# Mutating a minibinder against a YwqK family antitoxin

The starting design was an 82-residue minibinder whose third strand paired with a strand of the target, a YwqK family antitoxin from Gammaproteobacteria. All structures and binding outcomes here were computed, and none was measured.

Target sequence: MFFIVQDFYASGEKRTEPFLVSDIEKAKQDNFDLLSYDQMAINGLLITWFNNGQVERKGVFDQGKRKGLWVTWYDNGQKRSSGHYKNGLKEGTWTVWYQSGNRMQKGYFQADRREGVWIYWYDINGKKKEAGRYNDDYRVERWNYWNDKGSLVKSEIKETDAEGNATL

Starting design: MIEIEYEGLELEINENGAGVIIIPLIKNKKKVKKAIKFIKKEMKKDKKYKKYLKEIYEILELQLKGEITEDNFSLKSLKKKK

A model of the two together, with the target as the first chain:
Amino acid sequence: MFFIVQDFYASGEKRTEPFLVSDIEKAKQDNFDLLSYDQMAINGLLITWFNNGQVERKGVFDQGKRKGLWVTWYDNGQKRSSGHYKNGLKEGTWTVWYQSGNRMQKGYFQADRREGVWIYWYDINGKKKEAGRYNDDYRVERWNYWNDKGSLVKSEIKETDAEGNATL
Amino acid sequence: MIEIEYEGLELEINENGAGVIIIPLIKNKKKVKKAIKFIKKEMKKDKKYKKYLKEIYEILELQLKGEITEDNFSLKSLKKKK
Repeated sequence: MFFIVQDFYASGEKRTEPFLVSDIEKAKQDNFDLLSYDQMAINGLLITWFNNGQVERKGVFDQGKRKGLWVTWYDNGQKRSSGHYKNGLKEGTWTVWYQSGNRMQKGYFQADRREGVWIYWYDINGKKKEAGRYNDDYRVERWNYWNDKGSLVKSEIKETDAEGNATL
Repeated sequence: MIEIEYEGLELEINENGAGVIIIPLIKNKKKVKKAIKFIKKEMKKDKKYKKYLKEIYEILELQLKGEITEDNFSLKSLKKKK
């Protein structure tokens, strides 16, 4: 049986938009702690707000598992993270930003594992910090490293076994 | 503080305005109409917590119109509440 739930801050401001749960007894056992939304068996859209009225997070659950596009923000209105979930696992391109609005990291996930090209940046100047490839969360092939002045300071080839695991 | 329970519908708001509303997704339109009647009666009795009761009322009206279901719960349905 489905229930519609909405939480409120002590100021009386909305903490959430109304959202759908399929297991209200589990949600009640968690005392409606906003940090435990992932455990409430939510179905459909979830939107949460910071106390200052800025959106905090937005995405869809399917029977308690995140699916599709998920976006989080900092309380200054800048995006914090954006990417897709499939069956509760990160899938496809993900981007994370610093609170300044500069990119922090970007790459691909396959079932919560880093895969393919990944790029990391410095906040102070938006320049690349590290870049290379992952296979199943392991760094593989060529990895490049820059200092915060934009100069390449290290380049190395990561050795892996036939299964893509790192070797000595 | 207000604390209401009616056929699975719950409202619990403390003196400071923090709390939760819980509304069952009711398929039976007669039961939805009864819940609406109950909430309207509570709204007449309570000025301090009327805004939370009004939120419940608007969600129940959307259910009565068939605009909220387990498959079709969206921001579009919520934009129609006033």

Binder Gly19, Ile21, Ile23 and Leu25 made backbone hydrogen bonds with target Phe8, Gln6, Ile4 and Phe2, respectively. Binder Ile22 rested against target Phe3, Ile24 and Phe32, while binder Glu10 formed a salt bridge with target Lys28. The binder's second helix and the loop after it added mostly hydrophobic contacts. Mutations below are all in the binder, and each candidate was built from and compared with the running best.

## Gly17 to Met and Ile23 to Leu

This candidate was a poorer predicted binder than the start. Both positions lay in the third strand, with Gly17 grazing target Phe8 to Ala10 and Ile23 pairing with target Ile4. No reliable pose emerged to show which mutation mattered.

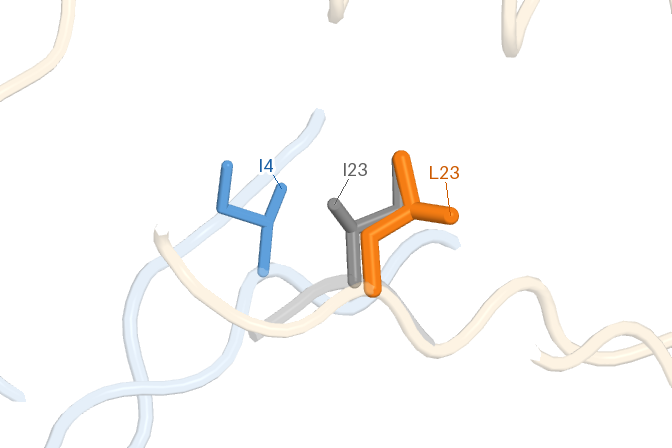
Ile23 to Leu beside target Ile4, with the old side chain gray, the new one orange and target residues blue. Only one of the repeated predictions is pictured each time, with dashes for its possible hydrogen bonds; the text follows the consensus of the predictions, so the two can differ.

## Ile13 to Tyr and Pro24 to Val

The modelled interaction got much weaker. Ile13, in the second strand, had only brushed target Phe8, while Pro24 had lain against target Phe3. Proline's ring may have helped shape the end of the pairing strand, but the candidate could not be placed with confidence.

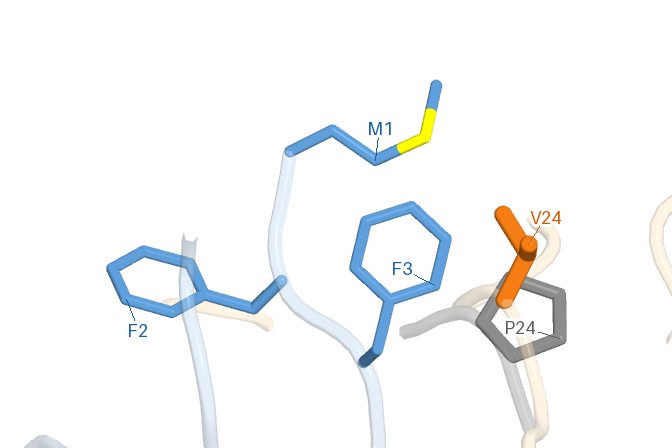
Pro24 to Val near target Met1, Phe2 and Phe3.

## Ile22 to Ala, Ile23 to Leu and Phe73 to Trp

These mutations were predicted to weaken binding, and the pose was uncertain. Alanine removed most of the side chain facing target Phe3, Ile24 and Phe32. Tryptophan enlarged a loop residue already touching target Ile4, Pro18 and Phe19. Either could have spoiled the fit.

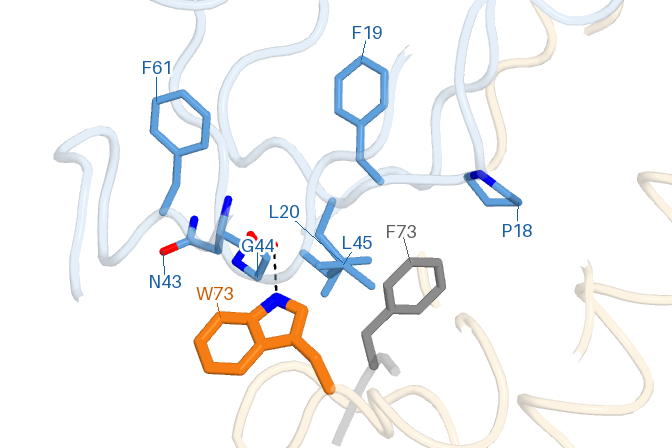
Phe73 to Trp near target Pro18, Phe19, Leu20 and Leu45.

## Pro24 to Ile and Glu70 to Asp

The result was a large predicted loss, with no dependable pose. Pro24 had contacted target Phe3, and loop residue Glu70 target Phe2. This second replacement of the proline hinted that a branched hydrophobic residue could not stand in for it, though neither was tested alone.

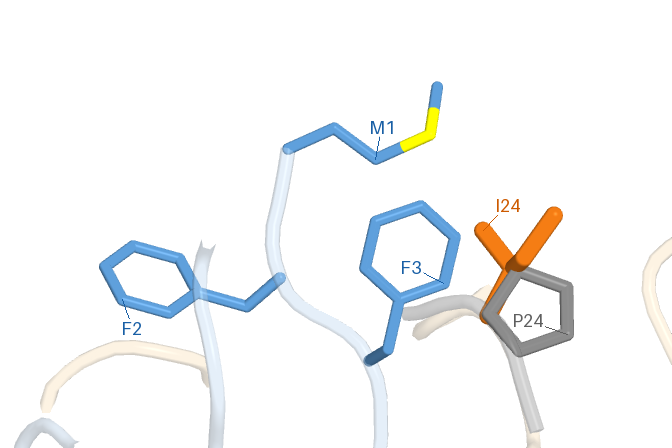
Pro24 to Ile near target Met1, Phe2 and Phe3.

## Val20 to Gly, Ile23 to Leu and Ile68 to Leu

This candidate was a better predicted binder and became the running best. Gly20 gave up valine's packing on target Phe32, Leu23 kept the backbone bond to target Ile4, and Leu68 only grazed that residue. Binder Leu25 gained contacts with target Ile4 and Leu20, so a small resettling may have helped. Leu23 was evidently tolerable in this combination.

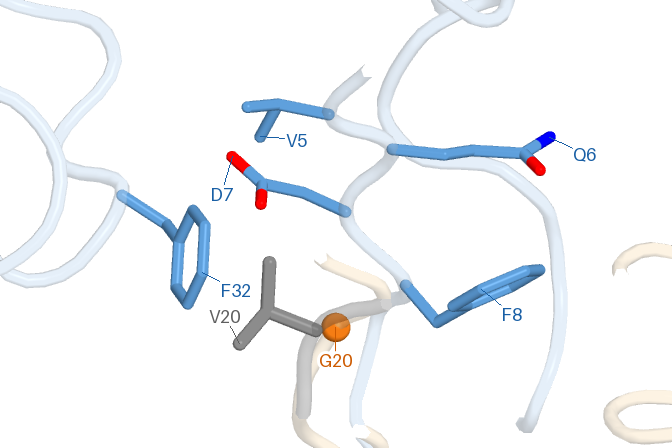
Val20 to Gly near target Gln6, Asp7, Phe8 and Phe32.

## Lys51 to Gln and Glu55 to Asp

Predicted binding fell sharply. In the second helix, Lys51 had hydrogen-bonded to the backbone of target Gly12, and Glu55 had lightly touched target Gln6. Aspartate favors helices less than glutamate does, but without a trustworthy pose the cause remained open.

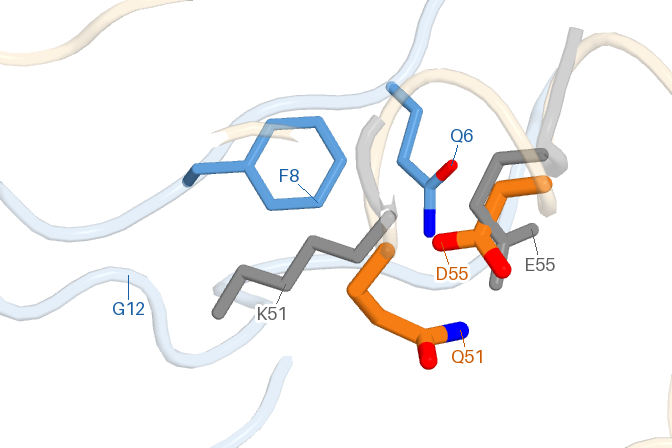
Lys51 to Gln and Glu55 to Asp near target Gln6, Phe8 and Gly12.

## Gly19 to Ala and Gly20 to Thr

The pair brought a predicted gain and was carried forward. Ala19 kept the backbone bond to target Phe8 and now also packed against it. Thr20 hydrogen-bonded to target Asp7 and restored contact with target Phe32, plausibly because threonine offers both a hydroxyl and a methyl group. Binder Glu55 also settled against target Phe8, while binder Leu25 left target Leu20.

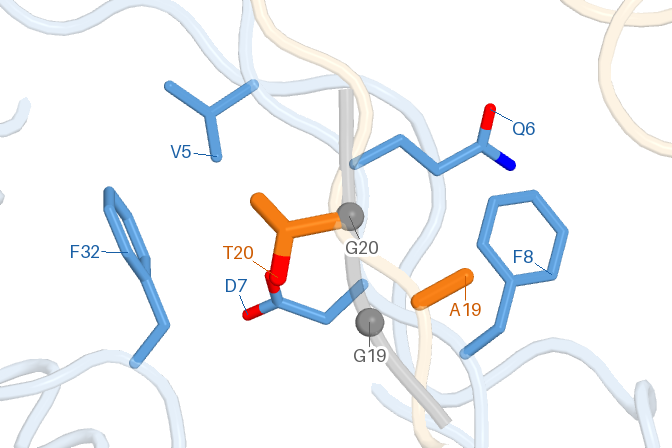
Gly19 to Ala and Gly20 to Thr near target Asp7, Phe8 and Phe32.

## Glu10 to Asp, Ala19 to Phe and Leu23 to Trp

This was a far poorer predicted binder, lacking a credible pose. Aspartate shortened the side chain reaching target Lys28, and large rings replaced the residues paired with target Phe8 and Ile4. Crowding along the paired strands was one possible cause.

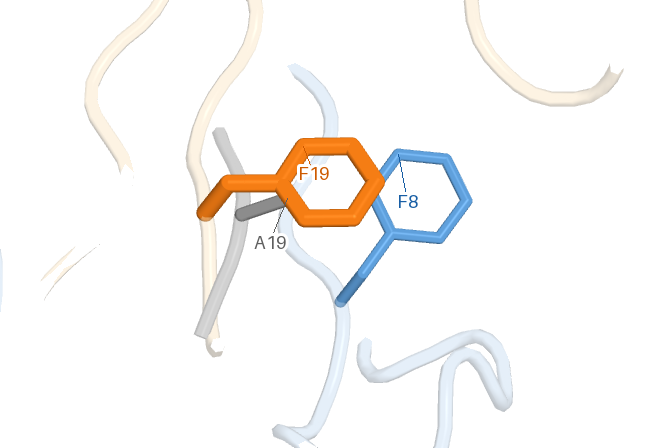
Ala19 to Phe beside target Phe8.

## Lys51 to Pro and Leu68 to Val

Predicted binding was about the same, so the running best stayed. Pro51 lost the contact with target Gly12, and Val68 still only skimmed target Ile4. Binder Leu78 picked up target Glu17 and Leu45 as binder Leu25 lost target Ile4. Lysine therefore seemed dispensable at position 51.

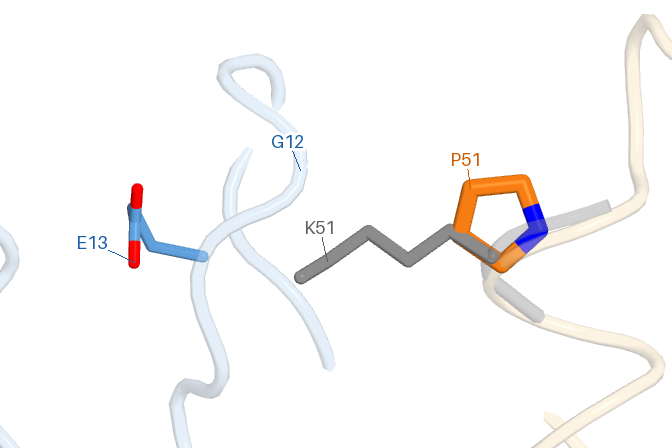
Lys51 to Pro near target Gly12 and Glu13.

## Glu10 to Asp, Asn14 to Glu and Tyr52 to Ala

The modelled interaction weakened greatly, and no pose was reliable. Glu10 had paired with target Lys28, Asn14 had hydrogen-bonded to target Asp33, and Tyr52 had covered target Phe8. Charge repulsion from Asp33 or loss of the tyrosine ring could each have contributed.

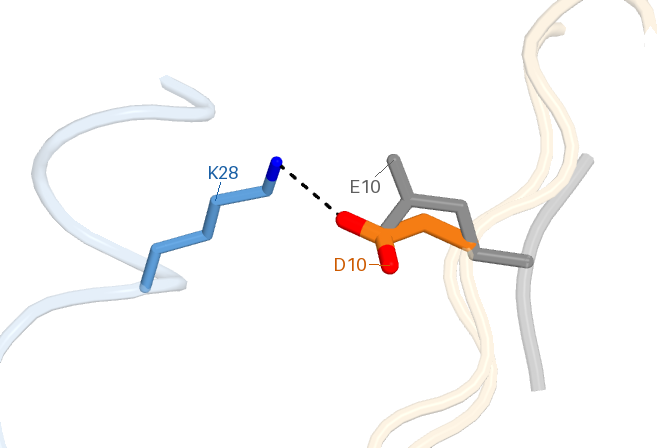
Glu10 to Asp beside target Lys28.

## Glu10 to Phe, Ile21 to Arg and Phe73 to Leu

A large predicted loss followed. Phe10 traded the salt bridge for packing on target Lys28, and Arg21 kept the strand pairing while adding a hydrogen bond to target Gln6. Leu73 retained target Leu20 but lost target Ile4, Pro18 and Phe19. That lost hydrophobic cover may have outweighed the new contacts.

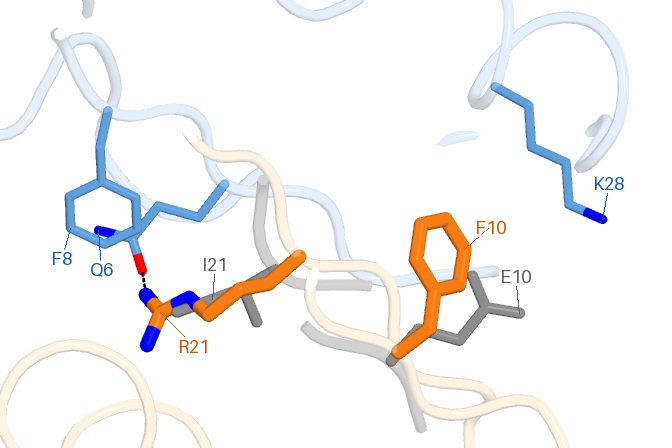
Ile21 to Arg and Glu10 to Phe near target Gln6, Phe8 and Lys28.

## Glu12 to Ile and Ile26 to Glu

These mutations were predicted to strengthen binding, giving a new running best. Neither position 12 in the second strand nor position 26 in a loop touched the target consistently, before or after. The contacts did not explain the gain.

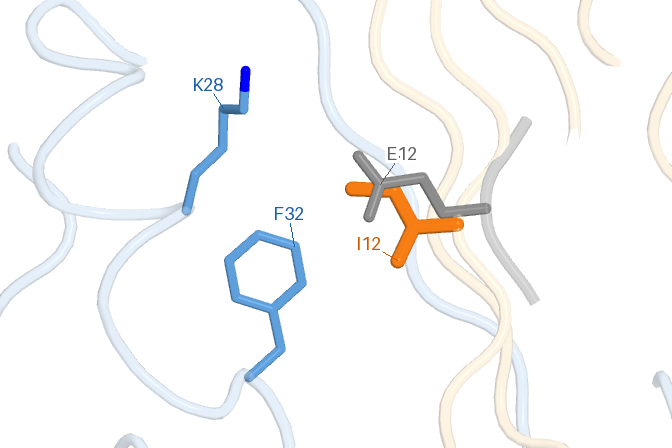
Glu12 to Ile near target Lys28 and Phe32.

## Ala18 to Glu and Leu23 to Ile

The modelled interaction hardly changed, and the pair was not kept. Glu18 packed on target Ala10, which alanine had only brushed, and binder Asn14 lost its bond to target Asp33. Ile23 paired with target Ile4 just as leucine had, consistent with either suiting a backbone contact.

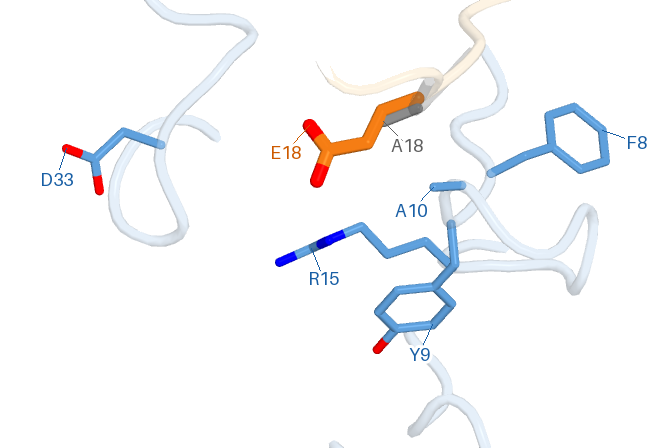
Ala18 to Glu near target Phe8, Ala10 and Asp33.

## Ile21 to Glu and Ile22 to Val

This candidate was a much poorer predicted binder and could not be positioned reliably. Glutamate put a charge where isoleucine had packed on target Gln6 and Phe8. Valine shortened the side chain facing target Phe3, Ile24 and Phe32. Both probably reduced hydrophobic contact at the center of the interface.

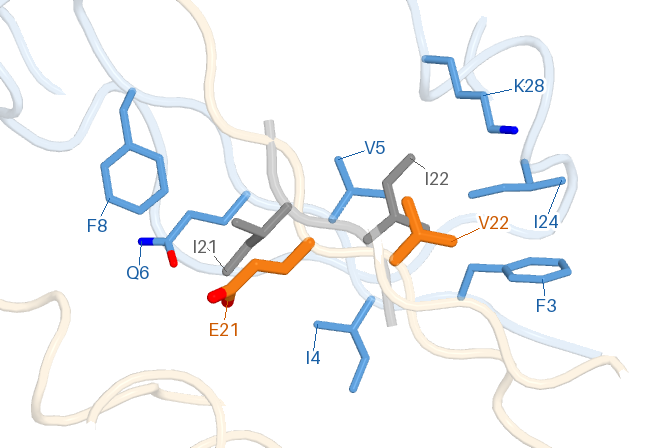
Ile22 to Val and Ile21 to Glu near target Phe3, Gln6, Phe8 and Ile24.

## Ala19 to Ser, Ile22 to Ala and Leu68 to Lys

The predicted loss was large, and the pose shifted. Ser19 kept the backbone bond to target Phe8 but not the packing, Ala22 lost target Phe3 and Phe32, and Lys68 made no lasting contact. Binder Tyr52 also left target Phe8, and binder Lys81 approached the like-charged target Lys14. Thinner hydrophobic packing may have let the binder slide.

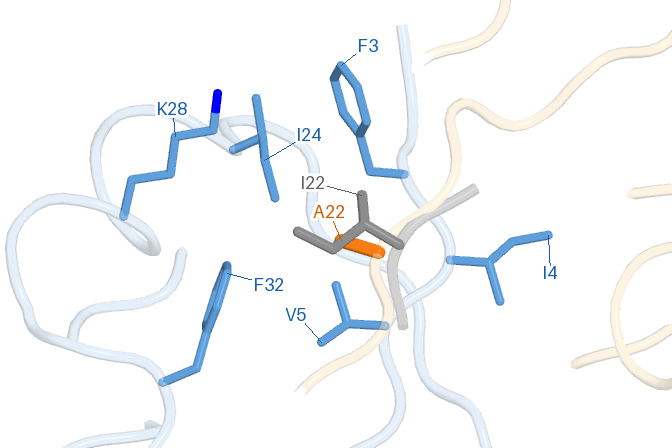
Ile22 to Ala near target Phe3, Ile24 and Phe32.

## Glu10 to Trp and Lys51 to Tyr

Predicted binding stayed roughly level, leaving the running best in place. Trp10 lay against target Lys28 without a salt bridge, and Tyr51 exchanged target Gly12 for Phe8. Binder Ile12 and Ile22 gained packing, while binder Asn14 lost target Asp33 and binder Thr20 lost target Phe32. The salt bridge appeared replaceable, at least in this combination.

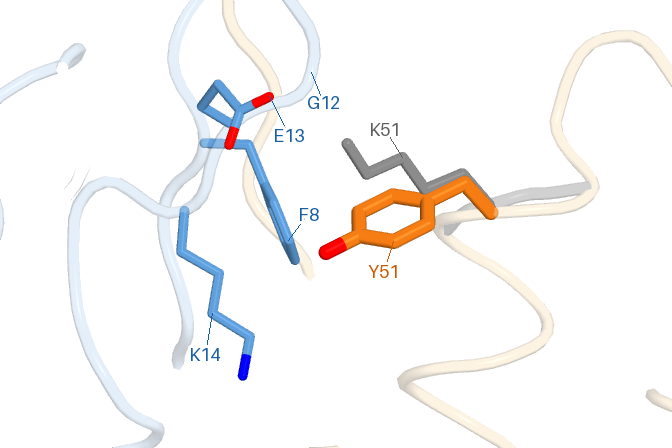
Lys51 to Tyr near target Phe8 and Gly12.

## Ile22 to Leu, Tyr52 to Arg and Leu75 to Val

These mutations were predicted to weaken binding greatly. Leu22 held target Ile24 but lost target Phe3 and Phe32, suggesting that shape mattered as well as size. Arg52 still touched target Phe8 and Val75 reached target Glu17, but binder Ala19, Ile21 and Lys51 each lost packing.

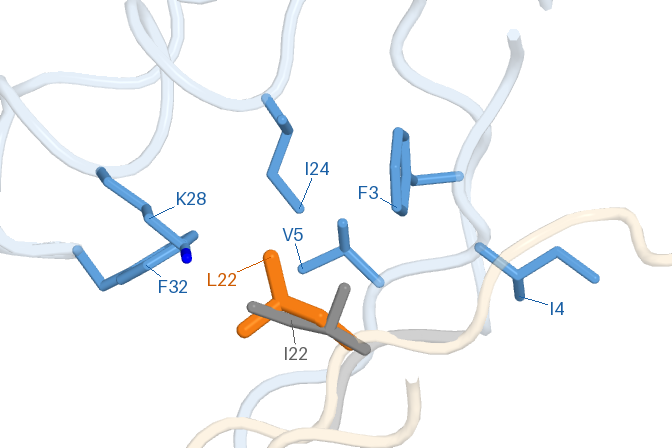
Ile22 to Leu near target Phe3, Ile24 and Phe32.

## Gly8 to Ala and Ile21 to Thr

The modelled interaction got far weaker. Ala8, in a loop, lost glycine's faint contact with target Phe3. The binder adopted a different pose, with Thr21 against target Ile47 and Trp49 instead of Gln6 and Phe8. Either an altered loop or the more polar residue at 21 could have disfavored the original pairing.

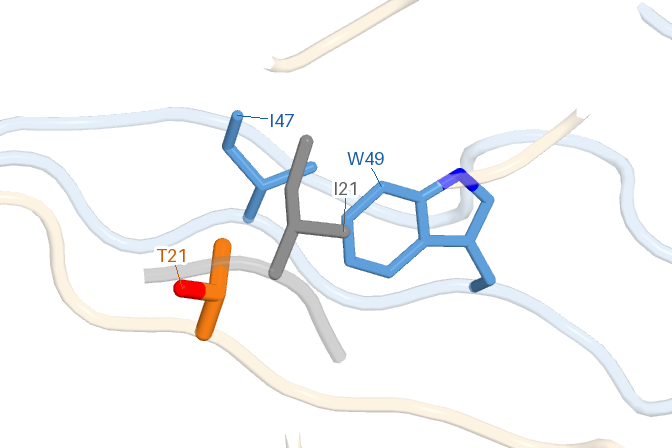
Ile21 to Thr near target Ile47 and Trp49, with the old binder laid onto the new pose.

## The final design

The best design overall came from the Glu12 to Ile and Ile26 to Glu candidate, which also carried Ala19, Thr20, Leu23 and Leu68. It was a far better predicted binder than the start, with a confidently modelled interface.

Final design: MIEIEYEGLELIINENGAATIILPLEKNKKKVKKAIKFIKKEMKKDKKYKKYLKEIYEILELQLKGELTEDNFSLKSLKKKK

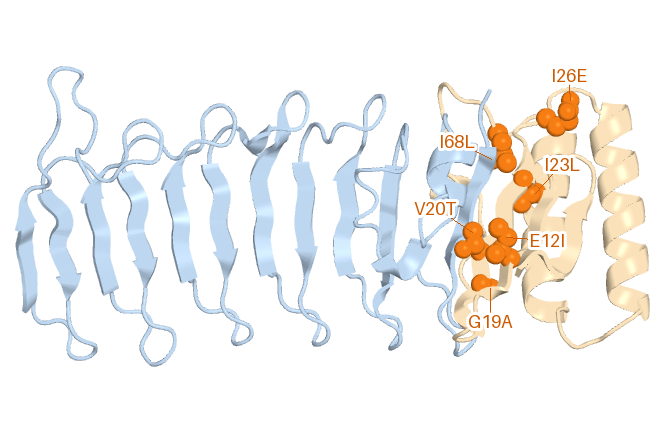
The whole final complex, with the target pale blue, the binder pale orange and side chains that differ from the start as orange spheres.

## What the target wants

The predictions favored a binder strand paired along target Phe2 to Phe8. Its preferred side chains were a small Ala19 against target Phe8, Thr20 between target Asp7 and Phe32, and leucine or isoleucine at 23. Binder Ile21 covered target Gln6 and Phe8, Ile22 fitted among target Phe3, Ile24 and Phe32, and Pro24 met target Phe3. Outside the strand, the favored designs kept aromatic Tyr52 on target Phe8 and Phe73 over target Ile4, Pro18, Phe19 and Leu20.

Every candidate that replaced binder Ile21, Ile22, Pro24, Tyr52 or Phe73 was a predicted loss, although each carried other mutations too. With that caveat, the predictions favored keeping those residues and avoiding polar residues at 21 and bulky rings at 19 and 23. Binder positions 10, 18, 51 and 68 accepted some substitutions with little predicted change.